The target is a bacterial acetaldehyde dehydrogenase, or possibly one domain of it: MKVSATPSALELIEDLKKDHGKELLFHQSGGCCDGSAPMCYPVKEFLVSDDDVLVGKIGGIPFYISETQHEAWKNTDLIIDCIQGMGGMFSLDNGTGRRFLTRSEICVPEKKSIN

The starting binder is an antibody Fv: VH: EVQLVESGGGLVQPGGSLRLSCAASGFTFHIVFMNWVRQAPGKGLEWVGEIYTKDLDYTTHYAESVKGRFTISRDDSKNSLYLQMNSLKTEDTAVYYCARLISTLYLGGRDVPLEMPWGQGTTVTVSS VL: DIVMTQTPLSLSVTPGQPASISCKSSQSLLNFKGRNVLNWVLQKPGQSPQRLIYEASKRDSGVPDRFSGSGSGTDFTLKISRVEAEDVGVYYCMQNLRHATFGQGTKLEIK

Here is the predicted structure of the unmutated complex.
């Protein structure tokens, strides 16, 4: 599983950094994946548990998914988009007039040659 | 029981170095940010710096008064926090406290209030 | 840095009388959930600090109900309805919305 962001999502990330500082994280716990929304939280106040998996970074911000969702969707790549709307309750994009939106693509597993 | 125990304080000359330790117990150490706070004689509490968790690359932040001279580190396998103090000045004379300062964490839509434990402190005296 | 300003810096109170301490922050302390990340901490003579109040108004376990906190955003108050001899010490407000910063402290004495 890999994660990336569209240009519009990267723009929203930069606006959130200006408003809230750079110490942010994304978390996708349930309702993954296509058409869902990751939550954006301050790192200081949101607990990243031992069961959360670091998938990668978007706009320099770490992106976590629950272990359960990671296993269920491990053959899927995530593309974080930005659309007009209201973000999830308590997510930092809420109230900006924009929201993050997860889009997903099935990826082909990479095979390694033994030689 | 939640406990923090500082050690390693002592008398050191200006320009010297000292390493403080903090032993933590009674809570899950590796999932929380940790802090150093100091108190000069007869003065108030002053934040020294913080260190994040492994998942956040052990990122550190420091008060301007100590930046470049002090280094915070942690060993999660030993539930231990460290403060390496170099190029010490007389104004660094203080009692040093190890602290977990976060009051509430959010877990999947619920609030988890946390205790705020304080150790007994360890005294650093920087004097000629 | 978020600057925390306490008033008064010293307070002398007759036992049984009320006390009030003000704390102002240079920035709003409301977090993403609309909670104030403001603590009140007491340091009794010869002791380590101990937290009394978190989230501006919530008492820690074992803290007597004569202690109450109020306020929101940038203006906060700690009240002691009836001061007792055991309440002597230095009271600090502190925020942890960003890296922690403390007020100057208010020394409470019994006269």
């Amino acid at each position: 599983m890999k994660v990336s962001a569209t240009p519009s999502a990267l723009e929203l990330i930069e606006d959130l950094k200006k408003d809230h500082g750079k110490e942010l994280l994304f978390h996708q716990s349930g309702g993954c994946c296509d058409g869902s929304a990751p939550m954006c939280y301050p790192v200081k106040e949101f607990l990243v548990s031992d069961d959360d998996v670091l998938v990668g970074k978007i706009g320099g911000i770490p992106f976590y998914i629950s272990e359960t969702q990671h296993e269920a969707w491990k053959n899927t790549d995530l593309i974080i988009d930005c659309i007009q709307g209201m973000g999830g309750m308590f997510s930092l994009d809420n109230g900006t007039g924009r929201r993050f939106l997860t889009r997903s693509e099935i990826c082909v597993p990479e095979k390694k040659s033994i030689n | 029981e939640v406990q923090l125990v500082e050690s390693g304080g002592g008398l050191v000359q200006p320009g010297g170095s000292l390493r403080l330790s903090c032993a933590a117990s009674g809570f899950t150490f590796h999932i929380v940010f940790m802090n150093w706070v100091r108190q000069a004689p007869g003065k108030g509490l002053e934040w020294v710096g913080e260190i994040y968790t492994k998942d956040l690359d052990y990122t550190t932040h420091y008060a301007e008064s100590v930046k470049g001279r002090f280094t915070i580190s942690r060993d999660d396998s030993k539930n231990s926090l460290y403060l390496q103090m170099n190029s010490l000045k007389t104004e660094d004379t203080a009692v040093y406290y190890c602290a977990r300062l976060i009051s509430t964490l959010y877990l999947g839509g619920r609030d988890v209030p946390l205790e705020m434990p304080w150790g007994q402190g360890t005294t650093v005296t920087v004097s000629s | 840095d978020i600057v925390m300003t306490q008033t008064p810096l010293s307070l002398s109170v007759t036992p049984g009388q009320p006390a009030s301490i003000s704390c102002k922050s240079s920035q709003s302390l409301l977090n993403f959930k609309g909670r104030n990340v403001l603590n009140w901490v007491l340091q009794k003579p010869g002791q380590s600090p101990q937290r009394l109040i978190y989230e501006a108004s919530k008492r820690d376990s074992g803290v007597p109900d004569r202690f109450s906190g109020s306020g929101s955003g940038t203006d906060f108050t700690l009240k002691i309805s009836r001061v007792e001899a055991e309440d002597v010490g230095v009271y600090y407000c502190m925020q942890n919305l960003r890296h922690a910063t403390f007020g100057q402290g208010t020394k409470l004495e019994i006269k």

The site centres on a target loop running from Val43 to Asp50, where charged Lys44 and Glu45 sit beside hydrophobic Phe46 and Leu47. Around it lie strand residues such as Tyr41, Asp52, Lys57 and Tyr64, while other loops supply Glu23, Phe90 and Leu92.

None of these antibodies has been made or assayed, so every structure and outcome is a prediction. VH and VL are each numbered sequentially. Each mutant is built on, and compared with, the best design so far, called the incumbent.

## Mutant 1: VH positions 31 and 107

What happens with VH I31F/L107V, which enlarges a hydrophobic side chain in CDR-H1 and shrinks one in CDR-H3?

Result: The pair is predicted to be neutral, and the starting design remains the incumbent. Both positions rest against target Leu47 before and after. VH Phe31 also reaches target Asp50, while VH Leu105 loses touch with Leu47. This patch seems to accept different hydrophobic shapes, although a gain and a loss could be cancelling.

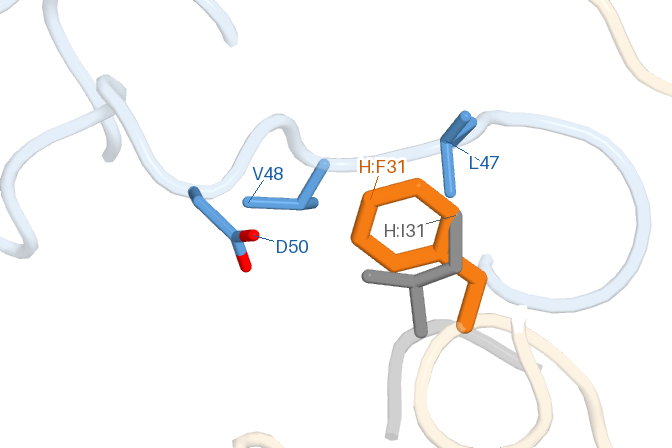
VH I31F, with the old side chain in gray, the new one in orange, and target Leu47, Val48 and Asp50 in blue. In every panel, a dashed line is a polar contact in that particular model; the description keeps to bonds found in a majority of the models.

## Mutant 2: Charges in CDR-H1 and CDR-L1

How does the design respond to VH H30K with VL N31E?

Result: It ranks far worse and is set aside. In the incumbent, VH His30 hydrogen-bonds to target Asp50, and VL Asn31 to target Glu45. The mutant cannot be placed reliably on the target, so its contacts are unknown. Repulsion between the new glutamate and Glu45 is plausible, but the lysine may share the blame.

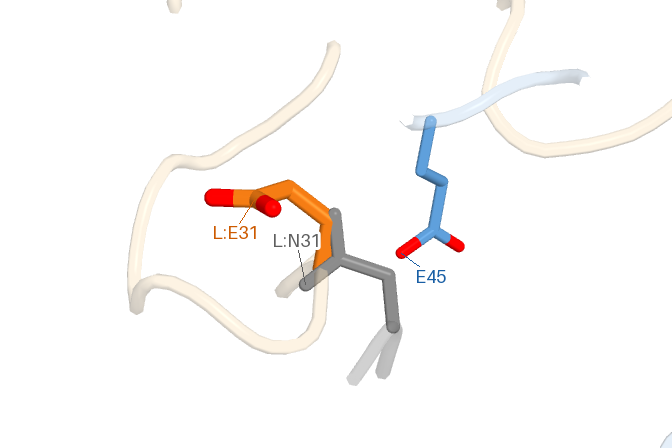
VL N31E, shown with target Glu45.

## Mutant 3: CDR-H3 and CDR-L3

What comes of pairing VH G108D with VL N96Y?

Result: The ranking hardly moves, and neither substitution is kept. VH Gly108 only grazes target Phe46, and the aspartate finds no lasting partner. VL Asn96 hydrogen-bonds to target Lys44, whereas tyrosine leans against that residue. Lysine has a long hydrocarbon stem, so a ring may be a fair exchange for the polar contact.

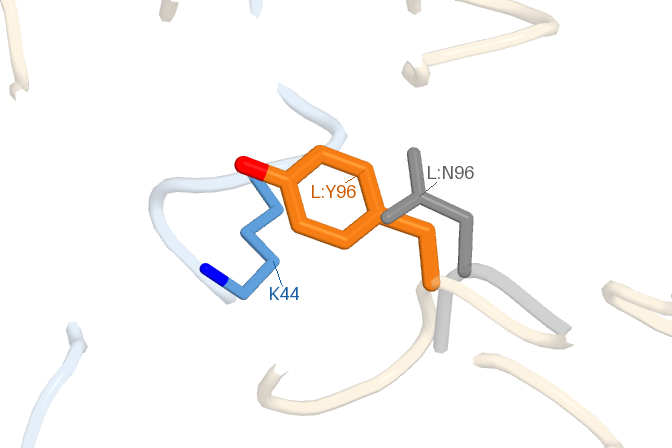
VL N96Y, shown with target Lys44.

## Mutant 4: VH position 50

What does VH E50Y, an aromatic ring in place of an acid in CDR-H2, do on its own?

Result: It is expected to reduce affinity sharply, so Glu50 stays. That glutamate forms a salt bridge with target Lys44, and with tyrosine there is no dependable model of the complex. Losing the charge pair is a likely cause, though the ring's bulk could also matter.

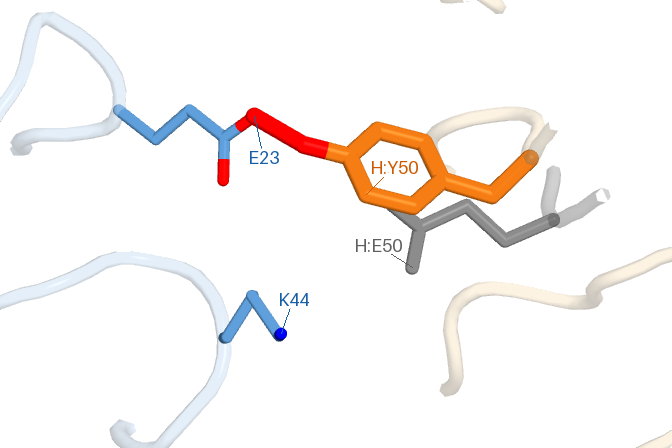
VH E50Y, shown with target Glu23 and Lys44.

## Mutant 5: VL position 32

How does VL F32T, from a large aromatic to a small polar residue in CDR-L1, compare?

Result: It outperforms the starting design in silico by a wide margin and becomes the incumbent. VL Phe32 lies against target Tyr41, Pro42, Glu45 and Phe90. Threonine touches Glu45 and Leu92 and adds hydrogen bonding to Glu45, including a backbone bond. A small hydroxyl group probably suits this acidic neighbour better than a ring does.

The surroundings adjust too. VL Asn31 gives up its hydrogen bond to Glu45, while VH Leu105 meets target Phe46, VH Tyr106 meets target Phe90, and VL Lys33 meets target Tyr41. Removing the ring may let these residues settle closer.

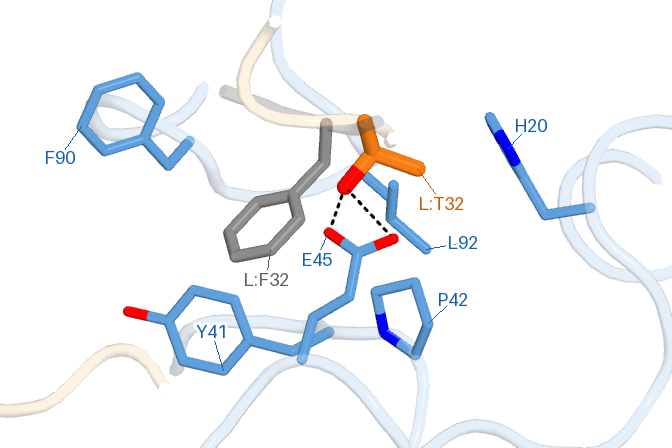
VL F32T, shown with target Tyr41, Pro42, Glu45, Phe90 and Leu92.

## Mutant 6: Rings and positive charges

What is the effect of VH Y52R in CDR-H2 together with VL K33F in CDR-L1?

Result: This is a much poorer predicted binder, and the incumbent stands. VH Tyr52 hydrogen-bonds to target Glu23 and lies against it and Lys44. VL Lys33 forms a salt bridge with target Glu45 and touches Tyr41 and Phe90. The mutant's placement is too uncertain to read. Arginine near Lys44 might be repelled, but this pair alone cannot show which substitution is responsible.

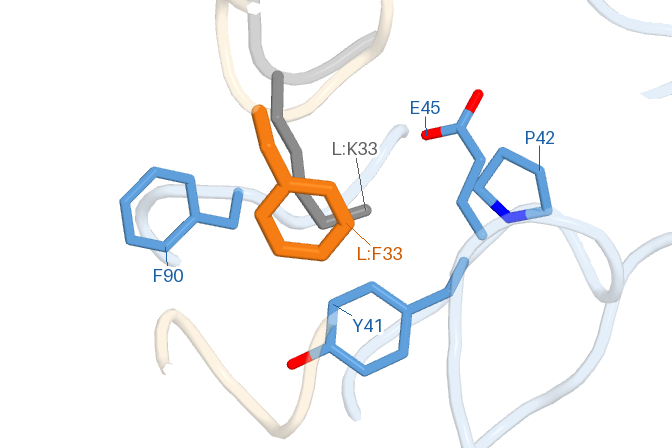
VL K33F, shown with target Tyr41, Pro42, Glu45 and Phe90.

## Mutant 7: Serine at VH position 106

What follows from VH Y106S, which keeps a hydroxyl in CDR-H3 but removes the ring?

Result: The substitution is predicted to be strongly deleterious and is dropped. Tyr106 nestles among target Tyr41, Phe46 and Phe90, and its backbone hydrogen-bonds to the backbone of Glu45 and Leu47. Serine merely brushes Phe46 and Leu47, without that pairing, which suggests that the ring helps hold the main chain in place.

Elsewhere, VH Ile102 leaves target Lys44, and VL Lys33 trades its salt bridge with target Glu45 for a hydrogen bond to that residue's backbone.

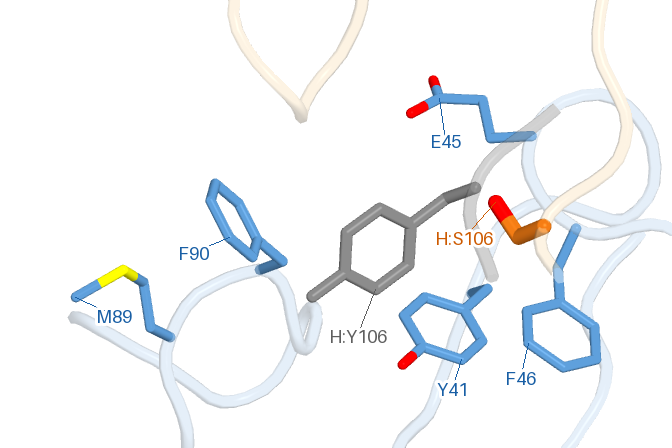
VH Y106S, shown with target Tyr41, Glu45, Phe46, Met89 and Phe90.

## Mutant 8: VL position 99

How does VL H99L, a hydrophobic replacement in CDR-L3, fare?

Result: It ranks about level with the incumbent and is not carried forward. Histidine and leucine each make only glancing contact with target Lys44, so the position appears too peripheral for this swap to matter.

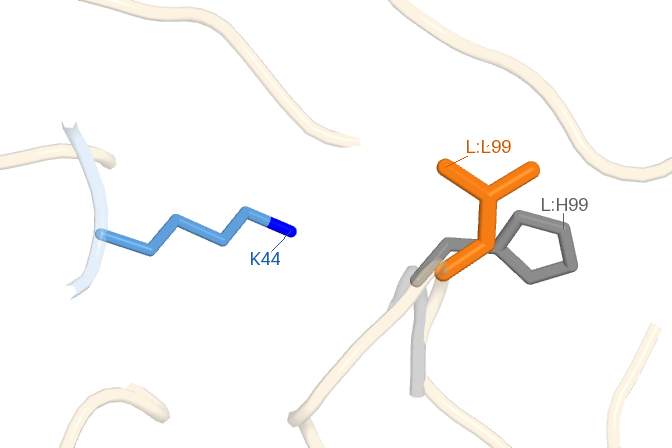
VL H99L, shown with target Lys44.

## Mutant 9: Asparagine at VH position 106

What about VH Y106N, whose amide side chain is somewhat larger than serine's?

Result: It underperforms badly in silico, and Tyr106 is retained. Asparagine still meets target Phe46, but loses Tyr41, Phe90 and the backbone pairing with Glu45 and Leu47.

The wider interface shifts. VH Phe33 and Ile102 pick up target Leu47, and VH Tyr52 picks up Val43. Meanwhile VH Asp55 loses its hydrogen bond to target Tyr64, and VH Ile102 and Leu105 part from target Lys44 and Glu45, respectively. Neither small polar replacement seems able to span the aromatic patch as tyrosine does.

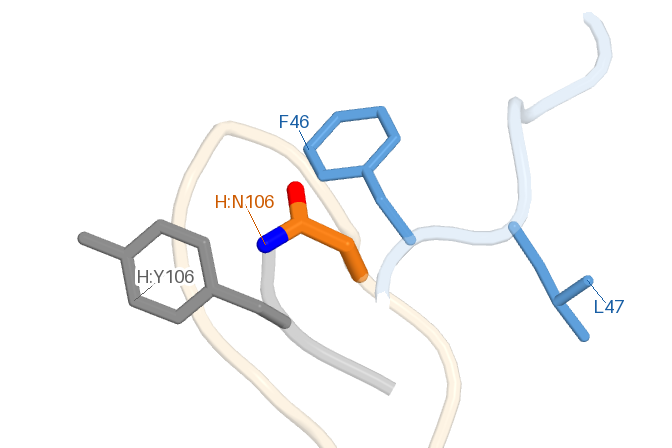
VH Y106N, with the old binder overlaid on the new pose, shown with target Phe46 and Leu47.

## Mutant 10: VH position 32 and VL position 33

Where does the design rank when VL K33F is combined with VH V32H in CDR-H1?

Result: It ranks better, and both substitutions join the incumbent. VH Val32 has no consistent target contact, whereas histidine reaches target Leu47. VL Phe33 gives up lysine's salt bridge but still lies against target Tyr41, Glu45 and Phe90, where aromatic neighbours plausibly suit a ring. VL Asn96 also gains a hydrogen bond to target Lys44.

Neither substitution can take sole credit. Still, K33F is evidently acceptable here, which points toward VH Y52R as the problem in mutant 6.

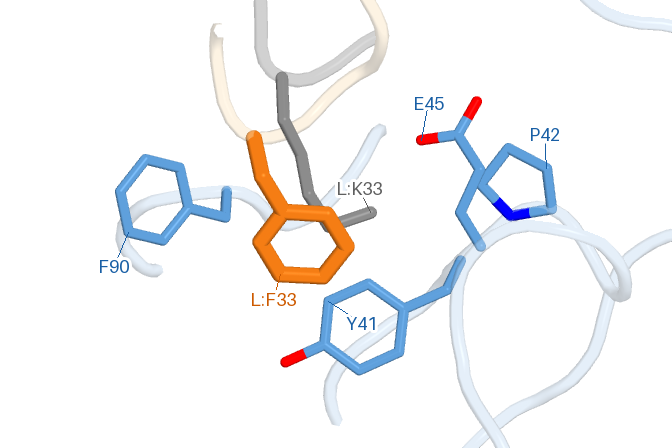
VL K33F, shown with target Tyr41, Pro42, Glu45 and Phe90.

## Mutant 11: Valine in each chain

What do VH I31V and VL N31V do together?

Result: They are expected to reduce affinity, and neither is kept. VH position 31 shifts its contact from target Ser49 to Asp50. The hydrogen bond to Asp50 passes from VH His30 to VH Thr28, and VH Leu114 gains contact with target Leu47. VL position 31 touches target Glu45 either way. Valine may be a less suitable neighbour for that acid, but the contacts offer no clear explanation.

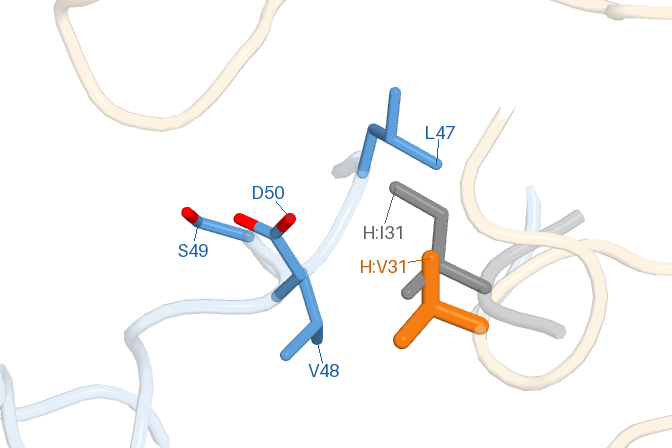
VH I31V, shown with target Leu47, Val48, Ser49 and Asp50.

## Mutant 12: Leucine in each chain

How does VH E50L with VL F33L turn out?

Result: The mutant ranks far worse, leaving the incumbent unchanged. VH Glu50 pairs with target Lys44, and VL Phe33 sits against target Tyr41, Glu45 and Phe90. No trustworthy arrangement emerges for the leucines. As in mutant 4, losing Glu50 accompanies a steep fall, which fits an important salt bridge, although removing the VL ring may contribute.

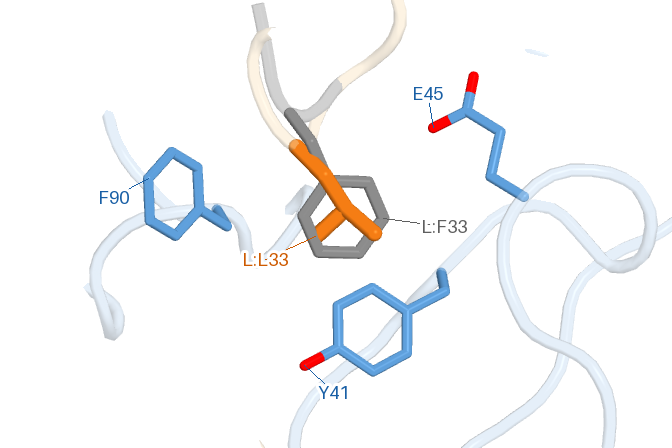
VL F33L, shown with target Tyr41, Glu45 and Phe90.

## Mutant 13: VH position 107 and VL position 32

What happens when VH L107R adds a positive charge and VL T32S trims a methyl group?

Result: The pair is predicted to be beneficial and becomes the incumbent. VH Leu107 only skims target Leu47. Arginine lies along Phe46 and Leu47, hydrogen-bonds to the Leu47 backbone and forms a salt bridge with target Asp52. Its long stem and charged tip seem well matched to a hydrophobic patch bordered by an acid.

VL Ser32 keeps threonine's hydrogen bonding to target Glu45 and touches Pro42 in place of Phe90 and Leu92. VH Ile31 loses contact with target Ser49, and VL Asn96 loses its bond to target Lys44. The arginine's contacts are suggestive, but neither substitution is tried alone.

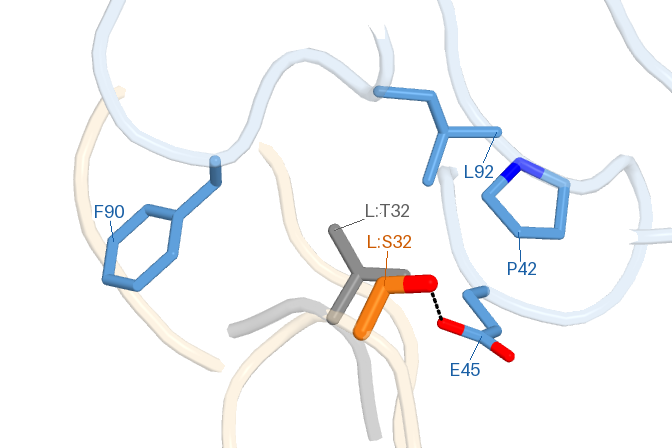
VL T32S, shown with target Pro42, Glu45, Phe90 and Leu92.

## Mutant 14: VH position 33

What is the effect of VH F33L, an aliphatic residue in place of an aromatic one in CDR-H1?

Result: Predicted binding is about the same, so the incumbent keeps phenylalanine. The ring touches target Val43 and Lys44, while leucine retains only Lys44. VH Tyr52 moves onto Val43, losing its Lys44 contact and its hydrogen bond to target Glu23. VH His61 gains contact with Glu23, VH Asp55 adds a backbone hydrogen bond with target Lys57, and VL Ser32 leaves target Pro42. These exchanges may roughly balance.

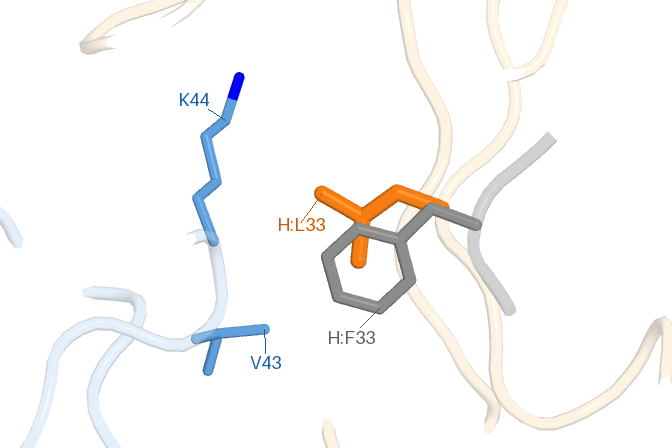
VH F33L, shown with target Val43 and Lys44.

## The best design and what the target favors

Mutant 13 is the best overall, a far better predicted binder than the start, with a confidently modelled interface. Relative to the start, it carries VH V32H/L107R and VL F32S/K33F.

Its sequence is: VH: EVQLVESGGGLVQPGGSLRLSCAASGFTFHIHFMNWVRQAPGKGLEWVGEIYTKDLDYTTHYAESVKGRFTISRDDSKNSLYLQMNSLKTEDTAVYYCARLISTLYRGGRDVPLEMPWGQGTTVTVSS VL: DIVMTQTPLSLSVTPGQPASISCKSSQSLLNSFGRNVLNWVLQKPGQSPQRLIYEASKRDSGVPDRFSGSGSGTDFTLKISRVEAEDVGVYYCMQNLRHATFGQGTKLEIK

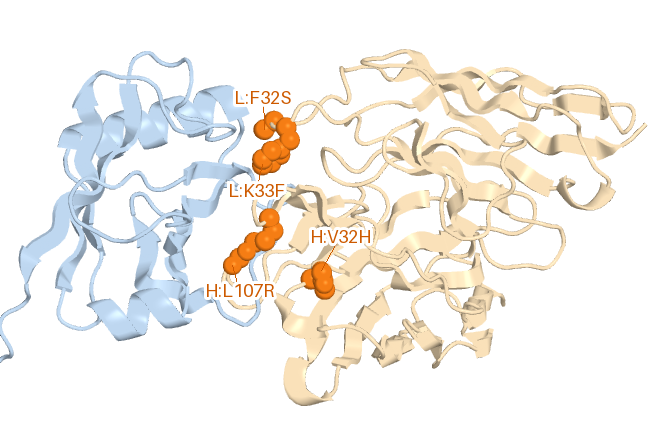
The whole final complex, with the target in pale blue, the binder in pale orange, and side chains that differ from the start as orange spheres.

The predictions favor a binder that grips the target loop from Lys44 to Leu47. The clearest preferences are glutamate at VH 50, opposite target Lys44, and tyrosine at VH 106, with its ring against target Phe46 and Phe90 and its backbone paired with the loop. At VL 32 they favor a small hydroxyl side chain, threonine or serine, that hydrogen-bonds to target Glu45.

Paired substitutions give less direct support for phenylalanine at VL 33 beside target Tyr41 and Phe90, histidine at VH 32, and arginine at VH 107 reaching target Asp52. They also argue for keeping VH His30, VH Tyr52 and VL Asn31. VH 33 and VL 99 each tolerate leucine.

The changes to avoid, on these predictions, are removing the acid at VH 50, shrinking VH 106 to a small polar residue, and placing a bulky phenylalanine at VL 32. More tentatively, they disfavor putting like charges beside target Lys44 or Glu45.